The starting design is a 93-residue minibinder that lays its strands and neighbouring loops against a largely helical surface of its target, a transcriptional regulator.

Target sequence: MRLTSGDEPQDQHGLDATVANVTDSNNRQPSGTAMKPETAAKKLGIYLPAAPEDFQNNAVTHAELRELQQNPPEWLARLRREGPHPRPVVAQKLGISISALKRAELDKPLTTAEIKELLADQPEWLGAERQKLAENRNAENAE

Starting binder: SNYNGGDMEVELDKNLDGTFIMFIYADPEDKERIASYLRGLLPVTVTVIPYSRVTLDHVPLSEEELKELAKKVAKKFGYKEDVPVEVHDNYVQ

Backbone model:
Amino acid sequence: MRLTSGDEPQDQHGLDATVANVTDSNNRQPSGTAMKPETAAKKLGIYLPAAPEDFQNNAVTHAELRELQQNPPEWLARLRREGPHPRPVVAQKLGISISALKRAELDKPLTTAEIKELLADQPEWLGAERQKLAENRNAENAE
Amino acid sequence: SNYNGGDMEVELDKNLDGTFIMFIYADPEDKERIASYLRGLLPVTVTVIPYSRVTLDHVPLSEEELKELAKKVAKKFGYKEDVPVEVHDNYVQ
Repeated sequence: MRLTSGDEPQDQHGLDATVANVTDSNNRQPSGTAMKPETAAKKLGIYLPAAPEDFQNNAVTHAELRELQQNPPEWLARLRREGPHPRPVVAQKLGISISALKRAELDKPLTTAEIKELLADQPEWLGAERQKLAENRNAENAE
Repeated sequence: SNYNGGDMEVELDKNLDGTFIMFIYADPEDKERIASYLRGLLPVTVTVIPYSRVTLDHVPLSEEELKELAKKVAKKFGYKEDVPVEVHDNYVQ
């Protein structure tokens, strides 16, 4: 994962201003900072409410996130494969803009199966939005 | 180039040290180009997450500077410059 910059553990960062980094509470000791599960889910590309409760309720250290990226557990691999997917992933898989997704009031998590069903039995609004995005890109003069 | 029909959205998650994690949601075909541009502009780690976003870690710019950066990126890659930006905290209480 791109987080493998080869940087030192937490002690090199400019945030090492207090002994607190050494005395932080048990299982959630940050490697510099602990991120909210919401932020971690965004970095993992997953829909947080579908993750295990333990993931949803605990801060995630930099080291834990790296471990999840490098060795994804089954729940993470399943979420990435099957969803439900967060808005940006849904829009991308449907081939429409995020604005188009919001206009259709389909601004909610969808599973891979639901996305496939929409693409297979495409409602007119989806076909139109897919065509609009594709045409805008094709209609531009050559760069 | 002209407007490409895509939309950009940005989320800023503020770290305890005052730096930000910046998430840029853009069209899939642009993400690597945007990441490359940002790597040349800022000395920060830039990651492309499949299907989702370009992520910048530990950006040492202010919220206002990041909003201006968002407009600059949008303009350069043909998106609307009125980029929605959401700001959240990213630290343990």

The binder's Glu11 and Asp13 form salt bridges with target Lys42, its Asp57 pairs with target Lys43, and its Phe23 rests against both lysines. Binder Tyr25 and Tyr51 cover the target around Pro88, Val89 and Gln92, while binder Asn90 hydrogen-bonds to the target's Thr39 and Lys36 backbone. All structures and binding changes described here are computed, not measured.

With E11K, predicted affinity falls sharply. The binder's glutamate pairs with target Lys42, whereas the lysine mutant cannot be placed on the target with any confidence. Turning an attraction into a repulsion is the likely cause, and the starting design remains the baseline.

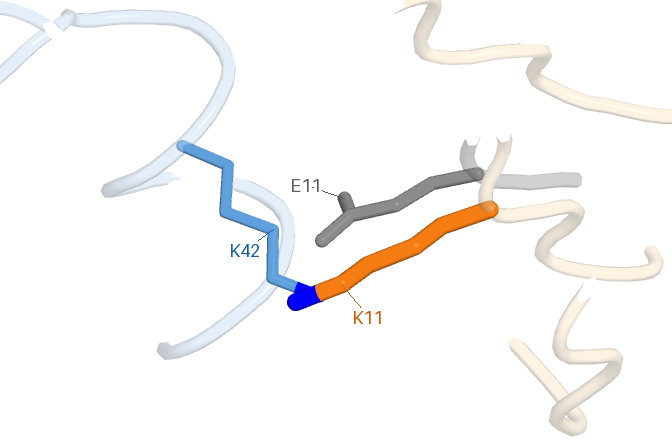
E11K beside target Lys42, with the old side chain in gray, the new one in orange and the target in blue. Here and below, any dashes link polar atoms that lie close in one sampled model; the text counts only contacts that most of the models share.

The R53F mutant is predicted to bind better and becomes the baseline. The arginine lies against target Lys42 and hydrogen-bonds to its backbone, while the phenylalanine only grazes target Lys42 and Gly45. Since contact is lost, the benefit may come from removing a positive charge beside the lysine.

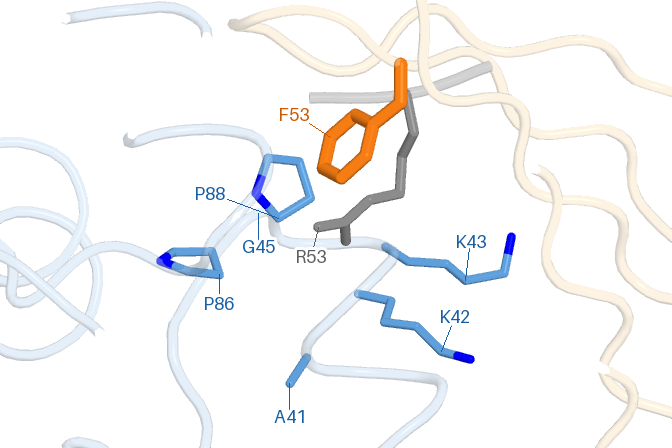
R53F near target Lys42, Lys43, Gly45 and Pro88.

D27Y is expected to help, and is kept. The aspartate in this binder loop hardly reaches target Leu133 and Arg137, but the tyrosine settles against target Leu133 and Asn136. Covering that helix with a ring apparently outweighs the contacts that binder Phe23 loses with target Thr39, and binder Ile49 with target Lys43.

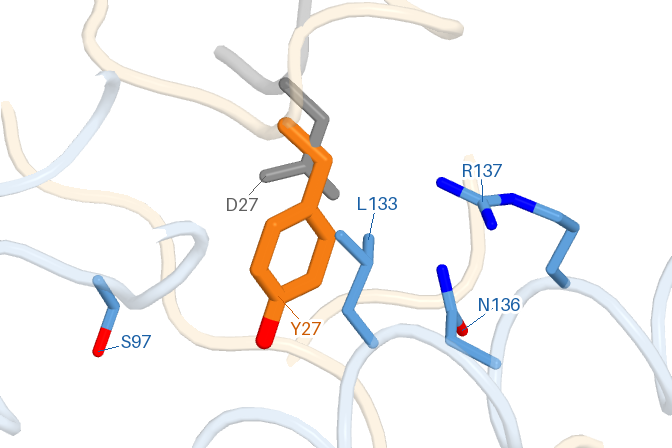
D27Y with target Leu133, Asn136 and Arg137.

D7E leaves predicted affinity about where it is, so the baseline stands. Either acid hydrogen-bonds to target Ser97, touches target Ser99 and pairs with target Arg103, suggesting that this loop simply absorbs the extra methylene.

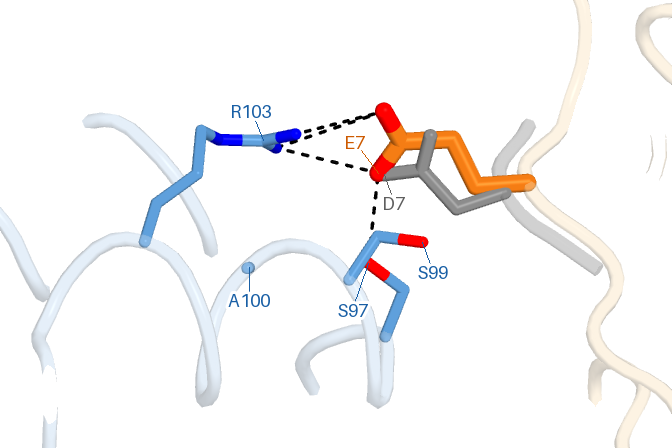
D7E among target Ser97, Ser99 and Arg103.

When L16E, I21D, P28K and F53N are made together, predicted affinity rises, and all four join the baseline. Binder Glu16 hydrogen-bonds to the backbone of target Gly32, where the leucine has no lasting contact. Binder Asp21 keeps the isoleucine's contact with target Lys43 and adds a salt bridge. Binder Lys28 leans on target Gln92 as the proline does, and binder Asn53 trades ring packing on target Lys42 for a hydrogen bond to its backbone.

The binder also shifts, bringing its Tyr27 and Asp30 onto target Arg137 and its Ile49 back to target Lys43, while its Asp7 stops packing against target Ser99. Better polar complementarity is a plausible explanation, but no single mutation can take the credit.

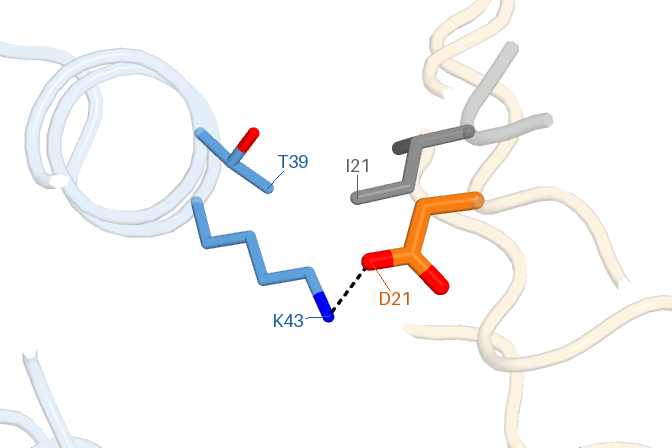
I21D beside target Thr39 and Lys43.

The mutant carrying F23D, K31N, Y51S and Y91A is predicted to bind far worse and is dropped. Binder Asp23 gains a salt bridge to target Lys42 but gives up the ring that covers it and target Lys43. Binder Asn31 loses the lysine's hydrogen bond to target Gln92, and binder Ser51 only skims the target's Val89, Gln92 and Lys93, where the tyrosine sits snugly. Binder position 91 is marginal either way. The pose moves, and new contacts near the binder's N-terminus do not compensate. Lost aromatic packing is a reasonable suspect, though it is not isolated.

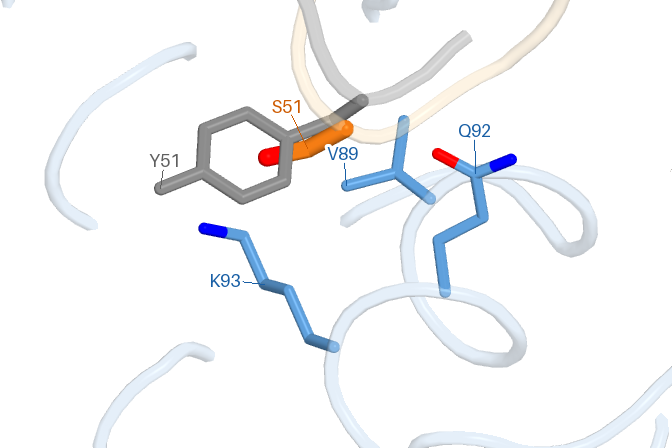
Y51S facing target Val89, Gln92 and Lys93.

D13L is expected to hurt badly, so the aspartate stays. From the binder's first strand, it hydrogen-bonds to target Thr39 and pairs with target Lys42. Leucine can only rest against the threonine, and the pose shifts, parting binder Tyr27 from target Arg137 and binder Asn90 from target Met35. Hydrophobic contact seems a poor substitute for polar pairing here.

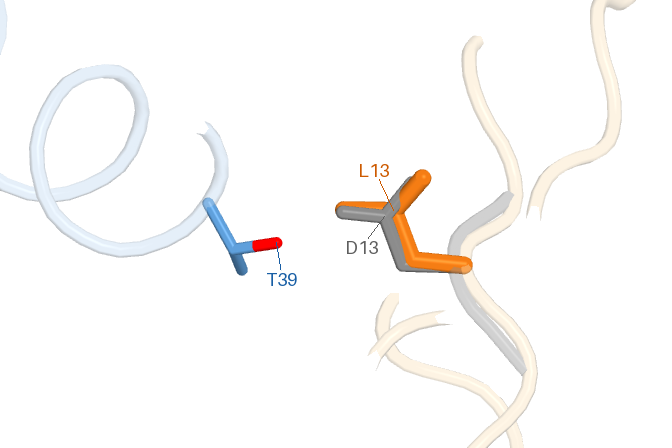
D13L at target Thr39, with the old binder laid onto the new pose.

Combining A26E, E29R, I49K and D57N makes predicted affinity fall steeply, and none is retained. Binder position 26 hardly meets target Gln92 before or after. Binder Arg29 presses a like charge against target Arg137, which the glutamate only brushes. Binder Lys49 leaves the isoleucine's place on target Lys43 and approaches target Arg80, while binder Asn57 reduces the salt bridge with target Lys43 to a hydrogen bond. As the binder moves, its Tyr27 and Asp30 lose target Arg137. Together, the mutations probably make it too positive for this basic surface.

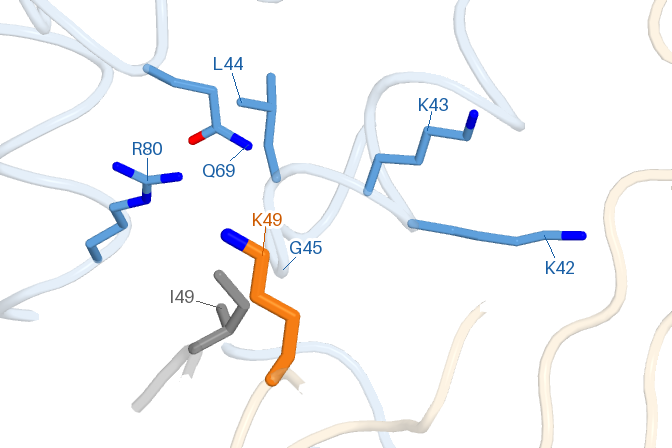
I49K with target Lys42, Lys43, Gln69 and Arg80.

F20Y makes no appreciable difference to predicted binding and is not adopted. Neither ring, on the binder's second strand, stays in contact with the target, although a shift in pose returns binder Phe23 to target Thr39.

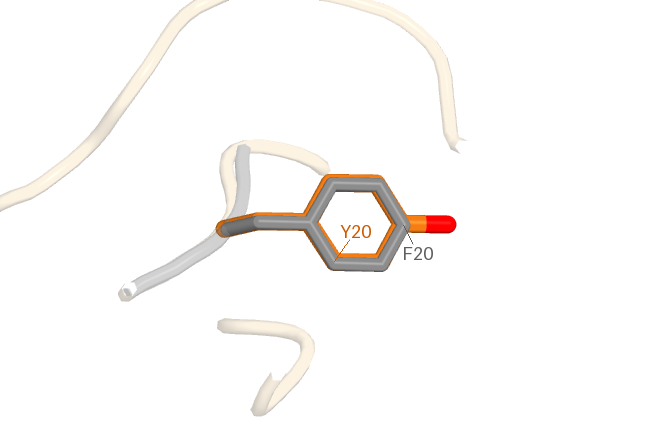
F20Y, with no target residue close enough to be drawn.

The G5F mutant is predicted to bind about as well as the baseline, which is retained. Glycine and phenylalanine alike only brush target Asn136, so the added ring appears to find little to hold from this loop position.

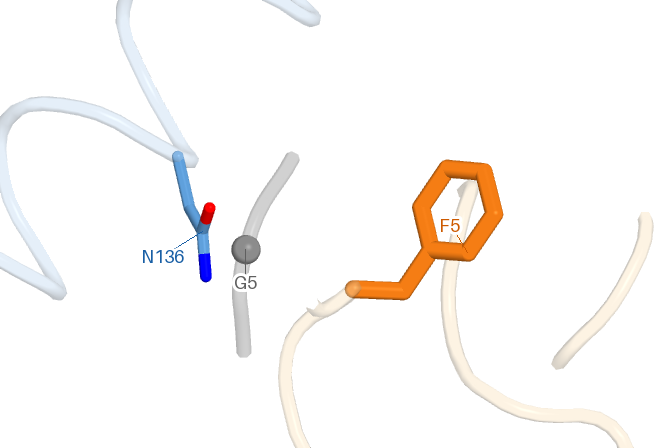
G5F near target Asn136, with the old binder laid onto the new pose.

With D7H, predicted affinity falls, and the mutation is discarded. The aspartate hydrogen-bonds to target Ser99, whereas the histidine finds no stable partner. The pose shifts, with binder Phe23 reaching target Thr39 and binder His58 reaching target His62, to no net benefit. Given that glutamate is tolerated, the position seems to prefer an acid.

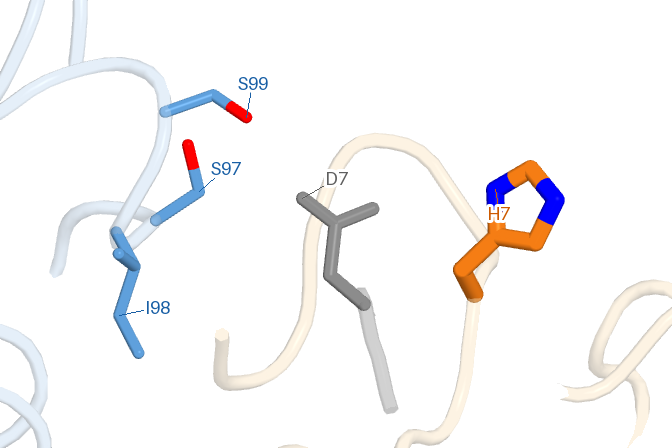
D7H beside target Ser97, Ile98 and Ser99.

D13Y, E29D, Y51E and N90G together are expected to hurt a great deal, and the baseline holds. Binder Tyr13 lies against target Lys42, without the aspartate's salt bridge or its hydrogen bond to target Thr39. Binder Gly90 manages a backbone hydrogen bond with target Lys36 but loses the asparagine's hold on target Met35 and Thr39. Binder Glu51 still touches target Val89 and Gln92 and now pairs with target Lys93, while binder position 29 stays at the fringe of target Arg137. The loss of binder Asp13, costly in D13L too, probably contributes.

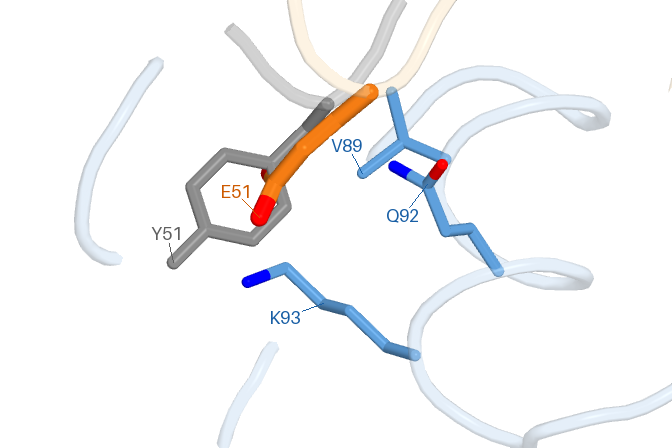
Y51E facing target Val89, Gln92 and Lys93.

The I49R mutant is predicted to bind worse and is set aside. Like the isoleucine, the arginine lies against target Lys43, and it even adds a hydrogen bond to that backbone, so the local contacts do not explain the result. The cost may lie in adding positive charge near the lysine, or in the shift that takes binder Tyr51 off target Val89.

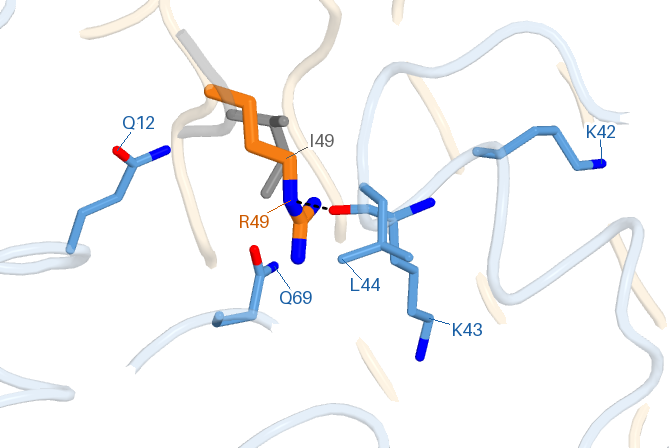
I49R near target Lys42, Lys43 and Leu44, with the old binder laid onto the new pose.

With G6V, D7E and H58F, predicted affinity rises, and all three are carried forward. Binder Val6 nestles against target Leu133 and Asn136, where the glycine makes no lasting contact. Binder Phe58 sits against target His62, which the histidine only grazes, and binder Glu7 preserves the hydrogen bond to target Ser99. In the adjusted pose, binder Arg33 hydrogen-bonds to target Asn141, and the backbones of binder Phe77 and Gly78 to target Arg137. Since D7E alone is neutral on an earlier baseline, the hydrophobic additions are the likelier contributors, though their shares cannot be separated.

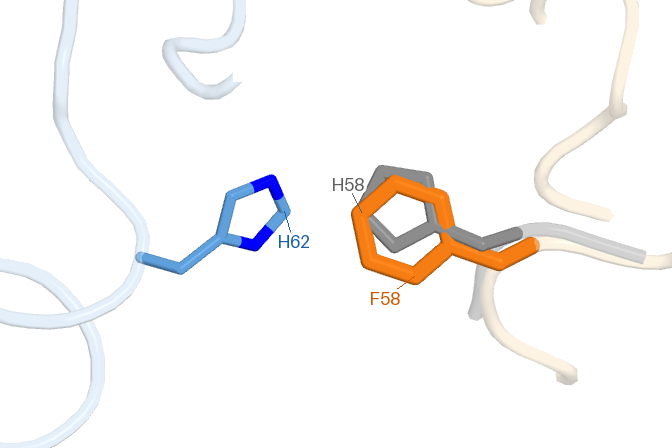
H58F beside target His62.

The combination of S1D, F23D and N90F is predicted to bind much worse and is not kept. No reliable pose emerges, so only the old contacts offer clues. Binder Ser1 has no steady partner, but binder Phe23 covers target Lys42 and Lys43, and binder Asn90 hydrogen-bonds to target Lys36 and Thr39, which a phenyl ring cannot do. Either loss could matter.

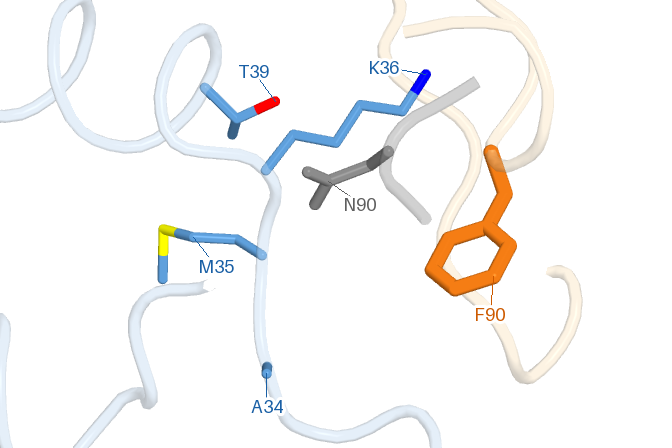
N90F near target Met35, Lys36 and Thr39, with the mutant laid onto the earlier design's pose.

For D13Q, Y51S, N53Y and F77Q, predicted affinity falls a long way, and the baseline is unchanged. Binder Gln13 keeps the hydrogen bond to target Thr39 but loses the salt bridge to target Lys42, and binder Ser51 again scarcely reaches the tyrosine's patch. Binder Tyr53 swaps a hydrogen bond to the target backbone for packing against target Lys42 and Pro88. Binder Gln77 loses the backbone bond to target Arg137, and the binder's Gly78, Tyr79 and Arg33 also lose contacts as the pose shifts. The damage may well be shared.

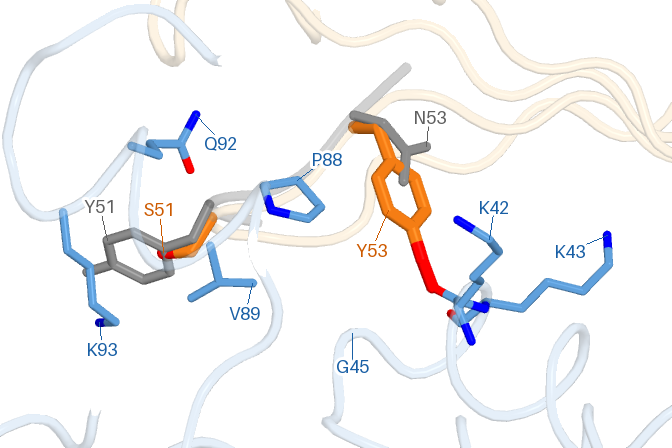
Y51S and N53Y with target Lys42, Pro88, Val89, Gln92 and Lys93.

The best design overall carries G6V, D7E, L16E, I21D, D27Y, P28K, R53N and H58F. It is predicted to bind far better than the starting design, with a confidently modelled interface.

Final binder: SNYNGVEMEVELDKNEDGTFDMFIYAYKEDKERIASYLRGLLPVTVTVIPYSNVTLDFVPLSEEELKELAKKVAKKFGYKEDVPVEVHDNYVQ

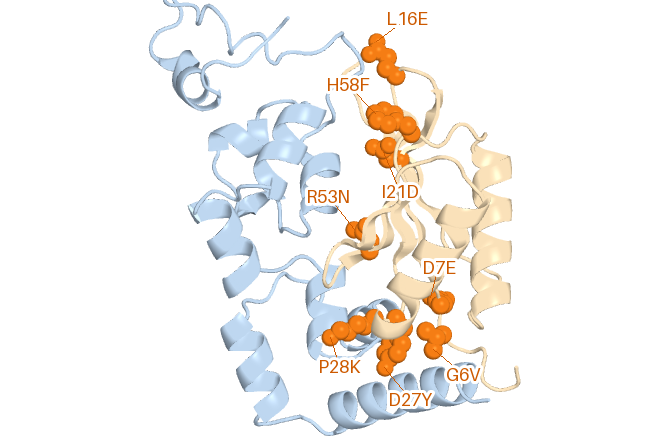
The final complex, with the target in pale blue, the binder in pale orange and the side chains that differ from the start as orange spheres.

The predictions favor a binder that meets the target's Lys42 and Lys43 with acids. Binder Glu11 and Asp13 have the most direct support, and binder Asp21 and Asp57 fit the same pattern. They also favor an acid of either length at binder position 7, facing target Ser99, and tyrosine at binder position 27, against target Leu133.

On the less direct evidence of combined mutations, the binder does best with aromatic rings at 23 and 51, a hydrogen-bonding asparagine at 90, and hydrophobic side chains at 6 and 58. Extra bulk at 5 or 20 brings no predicted gain. What the predictions argue against is positive charge at binder positions 11, 49 and 53, near the target's lysines, and giving up established salt bridges or aromatic packing.